# Reading an antibody interface with PemK, edit by edit

The starting design is an antibody Fv modelled against the growth inhibitor PemK from Pseudomonadota. All structures and binding outcomes here are computed, and none has been measured.

Target sequence: MEMIQRGDLVTVSLQGDYGKPRPALIVQSDLLTELDSVALCPVTSDLRNAIFRVTVEPTAANGLRTLSQVMVDKISTLPRNKISEPFGRLNDERMKAIERALLLIIGII

Starting design: VH: EVQLVQSGAEVKKPGSSVKVSCKASGGSFRNSEFSWVRQAPGQGLEWMGVIVPITGTTNYAQKFQGRVTITADESTSTAYMELSSLRSEDTAVYYCARLIVKEDYSYSFDYWGQGTLVTVSS VL: NFMLTQPHSVSESPGKTVTISCTRSSGKIKYYSVQWYQQRPGSAPTTVIYDYDERPSGVPDRFSGSIDSSSNSASLTISGLKTEDEADYYCQSYGSNRFVYVFGGGTKLTVL

This is the structural model for those sequences.
Amino acid sequence: MEMIQRGDLVTVSLQGDYGKPRPALIVQSDLLTELDSVALCPVTSDLRNAIFRVTVEPTAANGLRTLSQVMVDKISTLPRNKISEPFGRLNDERMKAIERALLLIIGII
Amino acid sequence: EVQLVQSGAEVKKPGSSVKVSCKASGGSFRNSEFSWVRQAPGQGLEWMGVIVPITGTTNYAQKFQGRVTITADESTSTAYMELSSLRSEDTAVYYCARLIVKEDYSYSFDYWGQGTLVTVSS
Amino acid sequence: NFMLTQPHSVSESPGKTVTISCTRSSGKIKYYSVQWYQQRPGSAPTTVIYDYDERPSGVPDRFSGSIDSSSNSASLTISGLKTEDEADYYCQSYGSNRFVYVFGGGTKLTVL
């Protein structure tokens, strides 16, 4: 099992075992390796004009198939055993956009 | 409507190479994934590899790594598959197939070329 | 790095129901969507089920798909069998590298 890191893209089912597999972005701090669950944001290809969505283009490194949006306002947690191995990573520039969106949604900035 | 038209049948000698073309019409070539799938006589479907023209991503089945090269030419909307060091067991029908991304990460190979028979014999 | 195992053949009478299994050897099937293709002799495959249980336009509703996480398998079910359903059926899924595709070995369906 590969170690899950912040910035990894993984496959999850947000409705438990009955939901269909969809990509998600790990946003959990890498300092929190002992927690049972992992904070993540869902990723969608159903693009919308929404202020807490961060657009990500597909690249070889991130493994996305099409233009996608990270839904930062839908941040949630899942147990580590409900998360696939990583299939890709976001680059640092996109992760900074994610971090800014997170700060805005929780009212820090 | 999307259509995939492949080049014609080929007869090759062992040790040579073959390059099969797959011309796409309709739809967006740049925003598609193209896979090559072969089927030996009386056998099942065997995935060989994929190209994603917009990102340049290629990936090959381990069995074909080092022998297969898949390319795309956006200006002619054509995908290519080249298989080198041919052996008699490479005799098969070679299909190109376009993967369609449907609703929110649902996808399947909805469009297939007509197939190209490659016969490897001495 | 993983395999999809199907029965080699199944047969059933017209009007009856058949189920074709597809078992994944490694990785949880719930993370890697499953597609089903029908192939008649001399023809390219066509999609009958995608994303586990979705039916493309034009595919009769007697074709259905399901998964079972406990057995790590997917199933194609064809009810009300017709002689025209006689074909080879392949399941297909993904590896942990989402650009790796695998087909099952195929199942020959005979309608007696």
């Amino acid at each position: 099992m590969e170690m899950i890191q912040r910035g990894d893209l993984v496959t999850v089912s947000l409705q438990g075992d009955y939901g269909k597999p969809r990509p998600a972005l790990i946003v959990q701090s890498d300092l929190l390796t002992e927690l049972d669950s992992v904070a993540l944001c869902p990723v969608t290809s159903d693009l919308r004009n929404a202020i807490f969505r961060v657009t990500v283009e597909p690249t070889a490194a991130n493994g996305l198939r099409t233009l996608s949006q990270v839904m930062v306002d839908k941040i949630s947690t899942l147990p580590r055993n409900k998360i696939s191995e990583p299939f890709g990573r976001l680059n640092d520039e996109r992760m900074k956009a994610i971090e800014r969106a997170l700060l805005l949604i929780i009212g820090i900035i | 409507e999307v259509q995939l038209v492949q080049s014609g049948a080929e007869v090759k000698k062992p040790g040579s190479s073959v390059k099969v073309s797959c011309k796409a019409s309709g739809g967006s070539f740049r925003n598609s994934e193209f896979s090559w799938v072969r089927q030996a006589p009386g056998q099942g479907l065997e995935w060989m590899g994929v190209i994603v023209p917009i990102t340049g991503t290629t990936n090959y089945a381990q069995k074909f790594q080092g022998r297969v090269t898949i390319t795309a030419d956006e200006s002619t909307s054509t995908a290519y598959m080249e298989l080198s060091s041919l052996r008699s067991e490479d005799t098969a029908v070679y299909y190109c197939a376009r993967l369609i991304v449907k609703e929110d990460y649902s996808y399947s190979f909805d469009y297939w070329g007509q197939g190209t028979l490659v016969t490897v014999s001495s | 790095n993983f395999m999809l195992t199907q029965p080699h053949s199944v047969s059933e009478s017209p009007g009856k129901t058949v189920t074709i299994s597809c078992t994944r050897s490694s990785g949880k099937i719930k993370y890697y969507s499953v597609q089903w293709y029908q192939q008649r002799p001399g023809s390219a495959p066509t999609t009958v089920i995608y994303d586990y249980d979705e039916r493309p336009s034009g595919v009769p509703d007697r074709f259905s798909g399901s998964i079972d996480s406990s057995s790590n398998s997917a199933s194609l079910t064809i009810s009300g069998l017709k002689t025209e359903d006689e074909a080879d059926y392949y399941c297909q899924s993904y590896g942990s590298n989402r650009f790796v595709y695998v087909f099952g070995g195929g199942t020959k369906l005979t309608v007696l």

HC and LC mark the antibody's heavy and light chains, each numbered sequentially.

In the starting pose, target Arg65 forms a salt bridge with HC Glu33 and is surrounded by HC Tyr107, LC Phe99 and LC Tyr101. CDR-H3 reaches target Pro23 and Ser45, while CDR-L1 lies against target Thr11 and Lys82 to Ser84. Acidic residues in CDR-L2 pair with target Lys20 and Arg22, and CDR-H2 meets target Pro58 and Thr59. This design is the first running best.

## Glutamine in place of LC Tyr31

With glutamine at LC 31, the variant is predicted to bind more weakly. The CDR-L1 tyrosine rests against target Thr11, Lys82, Ile83 and Ser84, and hydrogen-bonds to the backbone of Lys82 and Ile83. The variant cannot be placed reliably, but a polar amide probably cannot replace the ring's broad surface. Tyrosine stays.

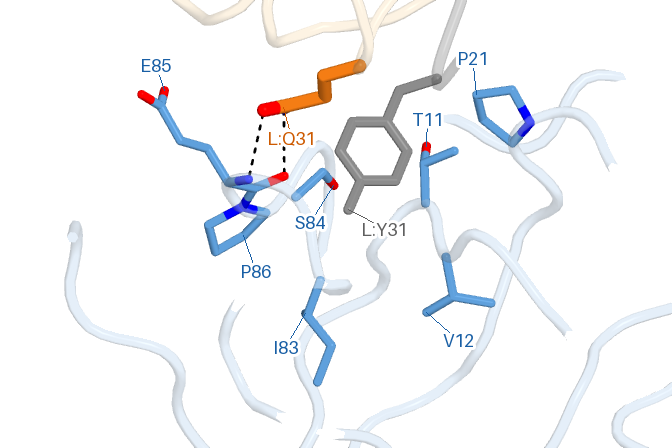
Glutamine (orange) in place of LC Tyr31 (gray), with target residues including Thr11, Ile83 and Ser84 in blue. Here and below, any dashes link polar atoms that lie close in one sampled model; the text follows the consensus of the predictions, so the two can differ.

## Glutamate in place of LC Phe99

Predicted binding is greatly reduced by glutamate at LC 99. The CDR-L3 phenylalanine lies against target Gly63 and Arg65. An acid might seem a natural partner for arginine, but no trustworthy pose emerges. The likely loss is the flat ring, which can cover both glycine backbone and an arginine side chain. The edit is dropped.

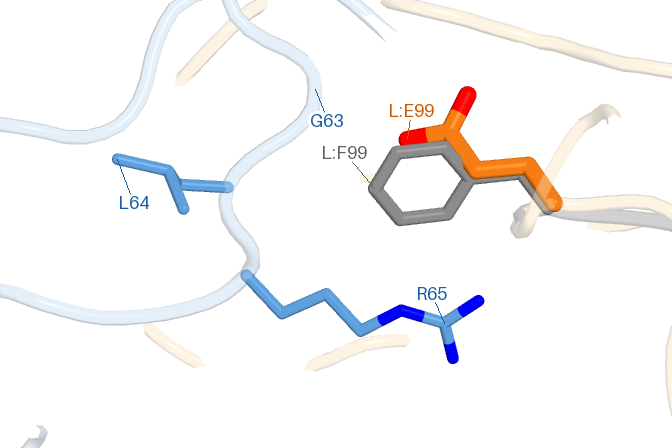
Glutamate in place of LC Phe99, beside target Gly63, Leu64 and Arg65.

## Phenylalanine in place of LC Tyr31

Phenylalanine at LC 31 improves predicted binding and gives a new running best. The ring still meets target Lys82, Ile83 and Ser84, although the hydrogen bonds and the contact with target Thr11 disappear. This suggests that the ring matters more than the hydroxyl, whose bonds may not repay the cost of removing it from water.

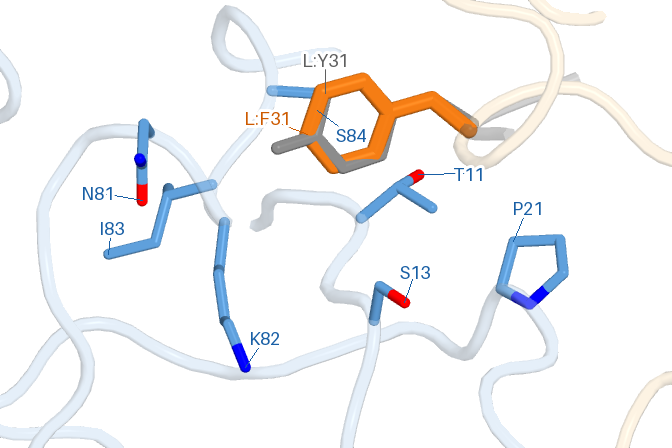
Phenylalanine in place of LC Tyr31, near target Lys82, Ile83 and Ser84.

## Leucine in place of HC Pro53

Predicted binding is essentially unchanged with leucine at HC 53. Neither residue makes a lasting target contact from this CDR-H2 position, which probably explains the indifference. The running best keeps proline.

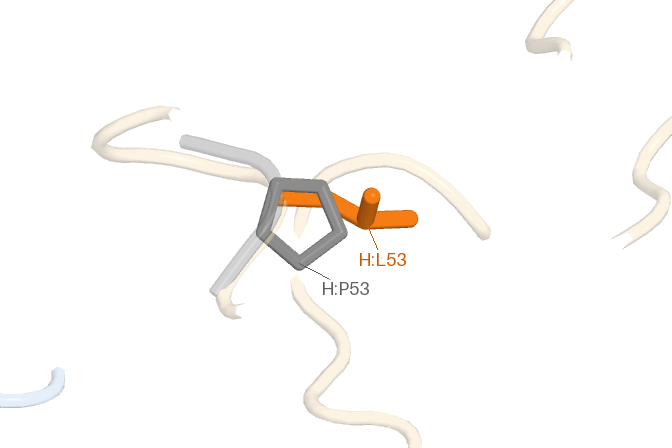
Leucine in place of HC Pro53, with no target residue near enough to draw.

## Phenylalanine in place of HC Ile54

The variant with phenylalanine at HC 54 is predicted to bind more weakly. Both side chains touch target Pro58, so the larger ring finds no new partner. Contacts also shift in CDR-H3, where HC Val101 leaves target Arg65 and HC Asp104 gains hydrogen bonds. These mixed changes offer no clear cause, and isoleucine stays.

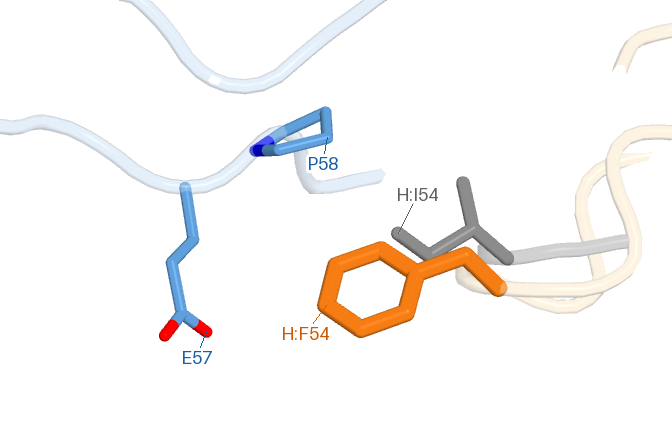
Phenylalanine in place of HC Ile54, beside target Glu57 and Pro58.

## Phenylalanine in place of LC Ser33

With phenylalanine at LC 33, the design is predicted to bind more tightly and becomes the running best. The CDR-L1 serine only grazes target Pro21, whereas the ring lies against both Lys20 and Pro21. Proline's ring and lysine's methylene chain offer nonpolar surface, and covering it plausibly drives the gain. LC Lys30 and Phe31 also reach target Ser13, while HC Asp104 and LC Asp51 give up their bonds to target Arg22.

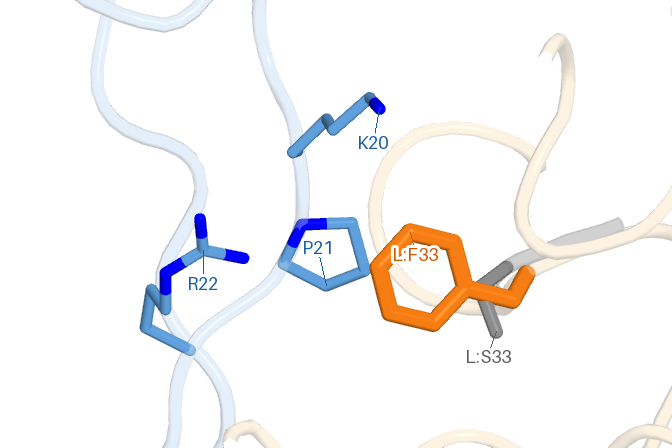
Phenylalanine in place of LC Ser33, near target Lys20, Pro21 and Arg22.

## Serine in place of LC Phe31

Serine at LC 31 sharply reduces predicted binding. In the running best, phenylalanine spans target Thr11 to Ser13 and Lys82 to Ser84. The variant has no dependable pose, but serine is presumably too small to bridge these segments. Like the glutamine result, this points to a need for the ring, which is retained.

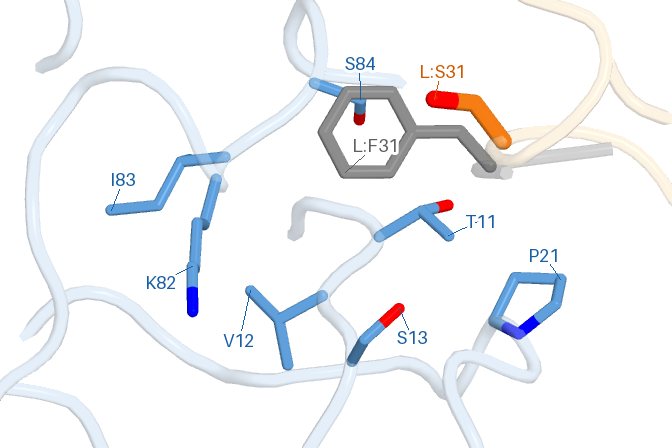
Serine in place of LC Phe31, with target Thr11 to Ser13 and Lys82 to Ser84.

## Isoleucine in place of HC Tyr105 and phenylalanine in place of LC Lys30

With isoleucine at HC 105 and phenylalanine at LC 30, predicted binding is improved, and both edits enter the running best. In CDR-H3, isoleucine keeps tyrosine's contact with target Pro23 but loses the contact with Ser45 and the hydrogen bond to Ser68. In CDR-L1, phenylalanine rests on target Ser13, as lysine does.

Elsewhere, HC Asp104 and LC Arg98 gain hydrogen bonds to the backbone of target Arg65 and Gly63, respectively. The loops may settle better with these less polar residues, but neither edit can be credited alone.

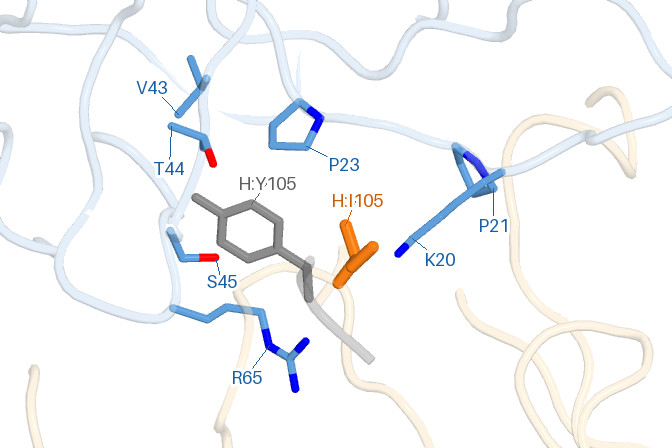
Isoleucine in place of HC Tyr105, near target Pro23, Val43, Thr44 and Ser45.

## Tryptophan in place of LC Arg98

Tryptophan at LC 98 yields a variant predicted to bind more weakly. The CDR-L3 arginine hydrogen-bonds to the backbone of target Gly63 and lies along Arg65 and Phe87. Tryptophan keeps the Phe87 contact and bonds to target Thr11 and, through its backbone, Arg65. However, HC Val101 loses its contact with target Arg65, and HC Asp104 loses hydrogen bonds to target Ser45 and Arg65. The bulky indole may unsettle CDR-H3, and it is not kept.

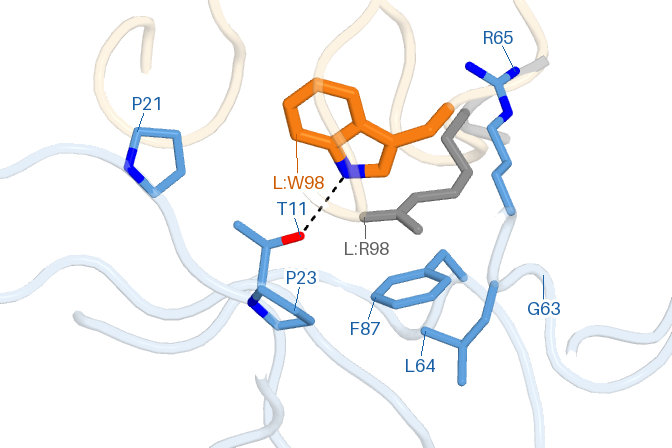
Tryptophan in place of LC Arg98, among target Thr11, Gly63, Arg65 and Phe87.

## Lysine in place of HC Asp104

Predicted binding is reduced with lysine at HC 104. The aspartate's backbone hydrogen-bonds to target Ser45 and Arg65, and its side chain bonds to the Arg65 backbone. Lysine merely brushes Ser45. A long, positive side chain probably fits poorly in this basic neighbourhood, and aspartate remains.

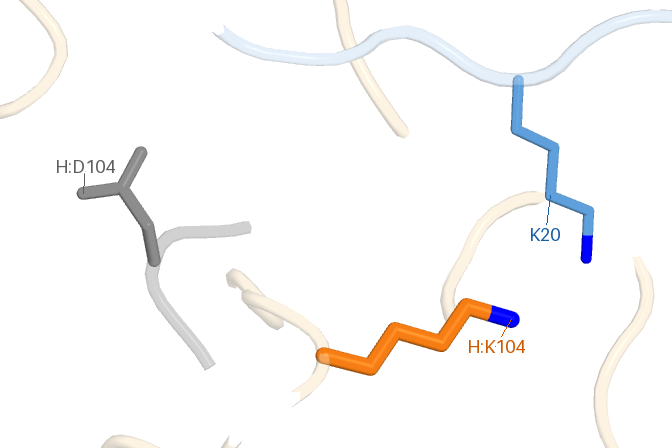
Lysine in place of HC Asp104, near target Lys20, with the old binder laid onto the new pose.

## Tyrosine in place of HC Ser106

Given tyrosine at HC 106, the design is predicted to bind more weakly. Serine's backbone hydrogen-bonds to target Arg65, whereas tyrosine loses that bond and only skims target Thr11 and Arg65. A small residue may let the CDR-H3 backbone approach more closely. Serine stays.

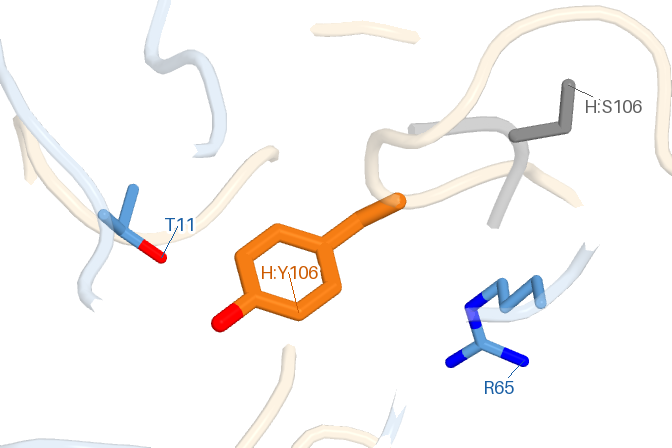
Tyrosine in place of HC Ser106, beside target Thr11 and Arg65.

## Glutamate in place of LC Phe33 and aspartate in place of LC Tyr52

Together, glutamate at LC 33 and aspartate at LC 52 reduce predicted binding, and neither is carried forward. Both original rings touch target Pro21, and the phenylalanine also covers target Lys20. Glutamate retains only the Pro21 contact, while aspartate has no stable partner. Despite the lysine's charge, this patch appears to favor nonpolar cover, though the variant cannot apportion the loss between the edits.

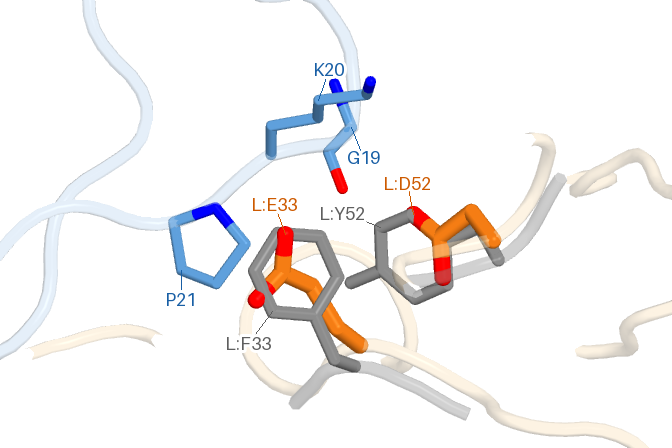
Glutamate in place of LC Phe33 and aspartate in place of LC Tyr52, near target Gly19, Lys20 and Pro21.

## Alanine in place of LC Tyr52

Predicted binding is reduced by alanine at LC 52. The CDR-L2 tyrosine leans on target Pro21, and alanine makes no persistent contact. Because this single edit adds no charge, it suggests that the ring's packing is useful in itself. The running best keeps tyrosine.

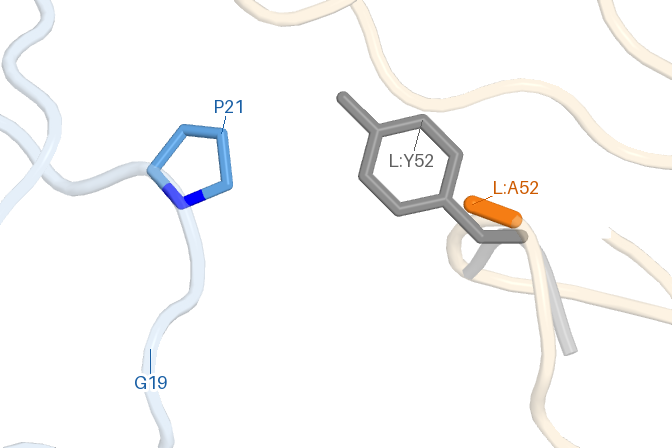
Alanine in place of LC Tyr52, with target Gly19 and Pro21.

## Serine in place of LC Arg98

Serine at LC 98 leaves predicted binding about unchanged, so arginine stays. Arginine's contacts with target Gly63, Arg65 and Phe87 give way to a hydrogen bond from serine's backbone to Arg65. HC Tyr107 also gains a bond to that target residue, while the HC Asp104 side chain loses its own. These exchanges may balance, and the position seems to tolerate a small residue better than a bulky ring.

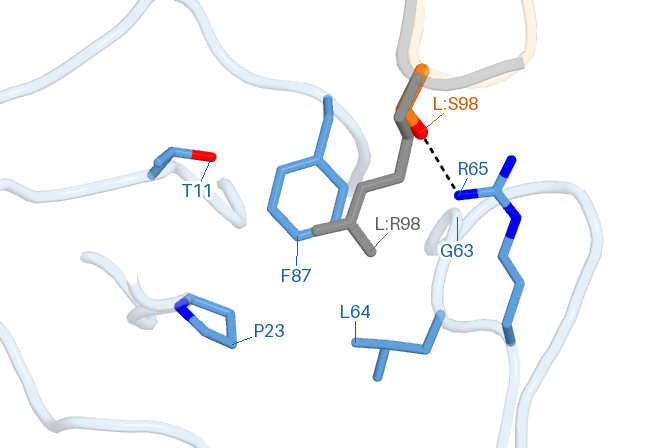
Serine in place of LC Arg98, near target Gly63, Arg65 and Phe87.

## Proline in place of HC Asp104

The variant with proline at HC 104 is predicted to bind more weakly and is set aside. Proline nestles against target Pro23, Ser45 and Thr66, but aspartate's hydrogen bonds to target Ser45 and Arg65 are gone. Proline has no backbone NH and restricts loop shape, and its added packing apparently does not compensate.

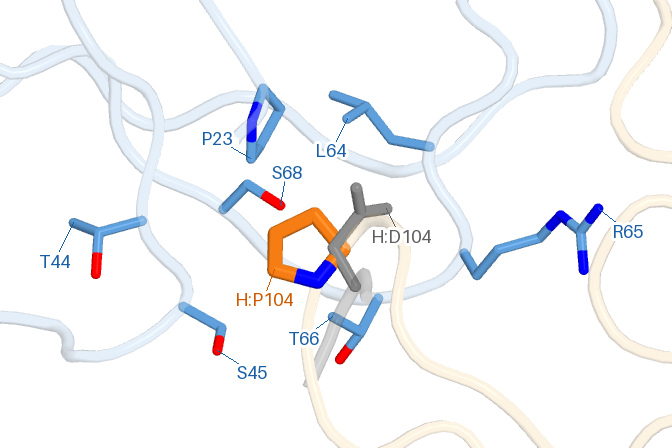
Proline in place of HC Asp104, among target Pro23, Ser45, Arg65 and Thr66.

## Phenylalanine in place of HC Asp104

With phenylalanine at HC 104, predicted binding is greatly reduced, and aspartate is retained. The ring meets target Arg22 and the backbone bond to target Ser45 survives, but the bonds to target Arg65 vanish. Lysine and proline share that loss, making it a plausible cause, although the contacts do not explain why phenylalanine fares worst.

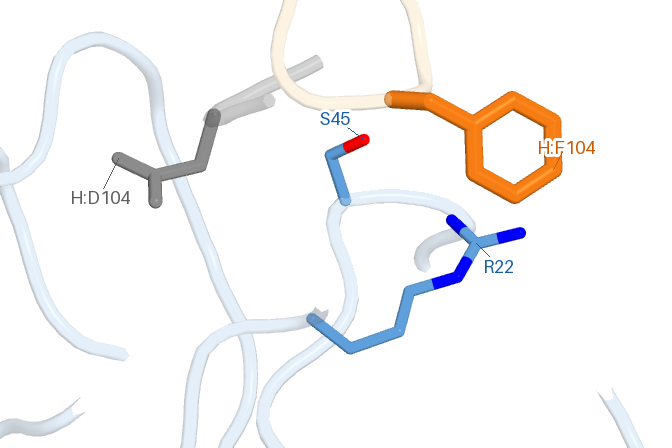
Phenylalanine in place of HC Asp104, near target Arg22 and Ser45, with the old binder laid onto the new pose.

## The overall best and what PemK wants

The overall best has phenylalanine in place of each of LC Lys30, Tyr31 and Ser33, and isoleucine in place of HC Tyr105. It is predicted to bind far more tightly than the start, with a confidently modelled interface.

Final design: VH: EVQLVQSGAEVKKPGSSVKVSCKASGGSFRNSEFSWVRQAPGQGLEWMGVIVPITGTTNYAQKFQGRVTITADESTSTAYMELSSLRSEDTAVYYCARLIVKEDISYSFDYWGQGTLVTVSS VL: NFMLTQPHSVSESPGKTVTISCTRSSGKIFFYFVQWYQQRPGSAPTTVIYDYDERPSGVPDRFSGSIDSSSNSASLTISGLKTEDEADYYCQSYGSNRFVYVFGGGTKLTVL

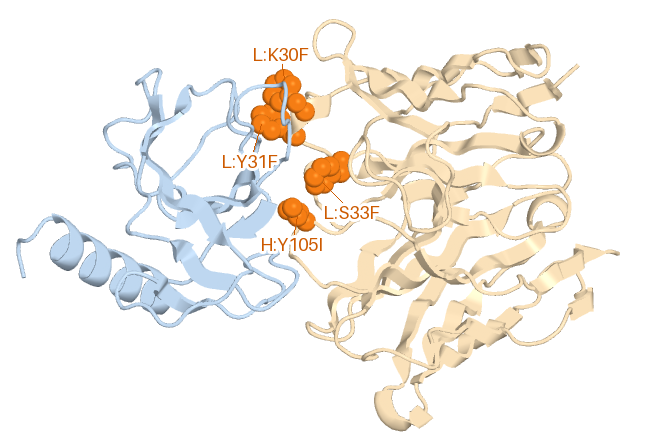
The final complex, with PemK pale blue, the antibody pale orange and side chains that differ from the start as orange spheres.

The predictions favor aromatic cover from the light chain. Phenylalanine at LC 31 bridges the target segments around Ser13 and Ile83, while rings at LC 33 and 52 cover the patch formed by target Lys20 and Pro21. Phenylalanine at LC 30 and isoleucine at HC 105 are supported only as a pair.

Around target Arg65, the predictions favor a ring at LC 99, with aspartate at HC 104 and serine at HC 106, compact residues that appear to preserve backbone hydrogen bonding. The salt bridge from HC Glu33 persists, though no edit tests it. There is some latitude for leucine at HC 53 and serine at LC 98.

The edits to avoid, by these predictions, are trading the light chain's interface rings for small or polar residues, even acids beside a positive target residue, putting lysine or proline at HC 104, and adding bulky rings at HC 54, HC 104, HC 106 or LC 98.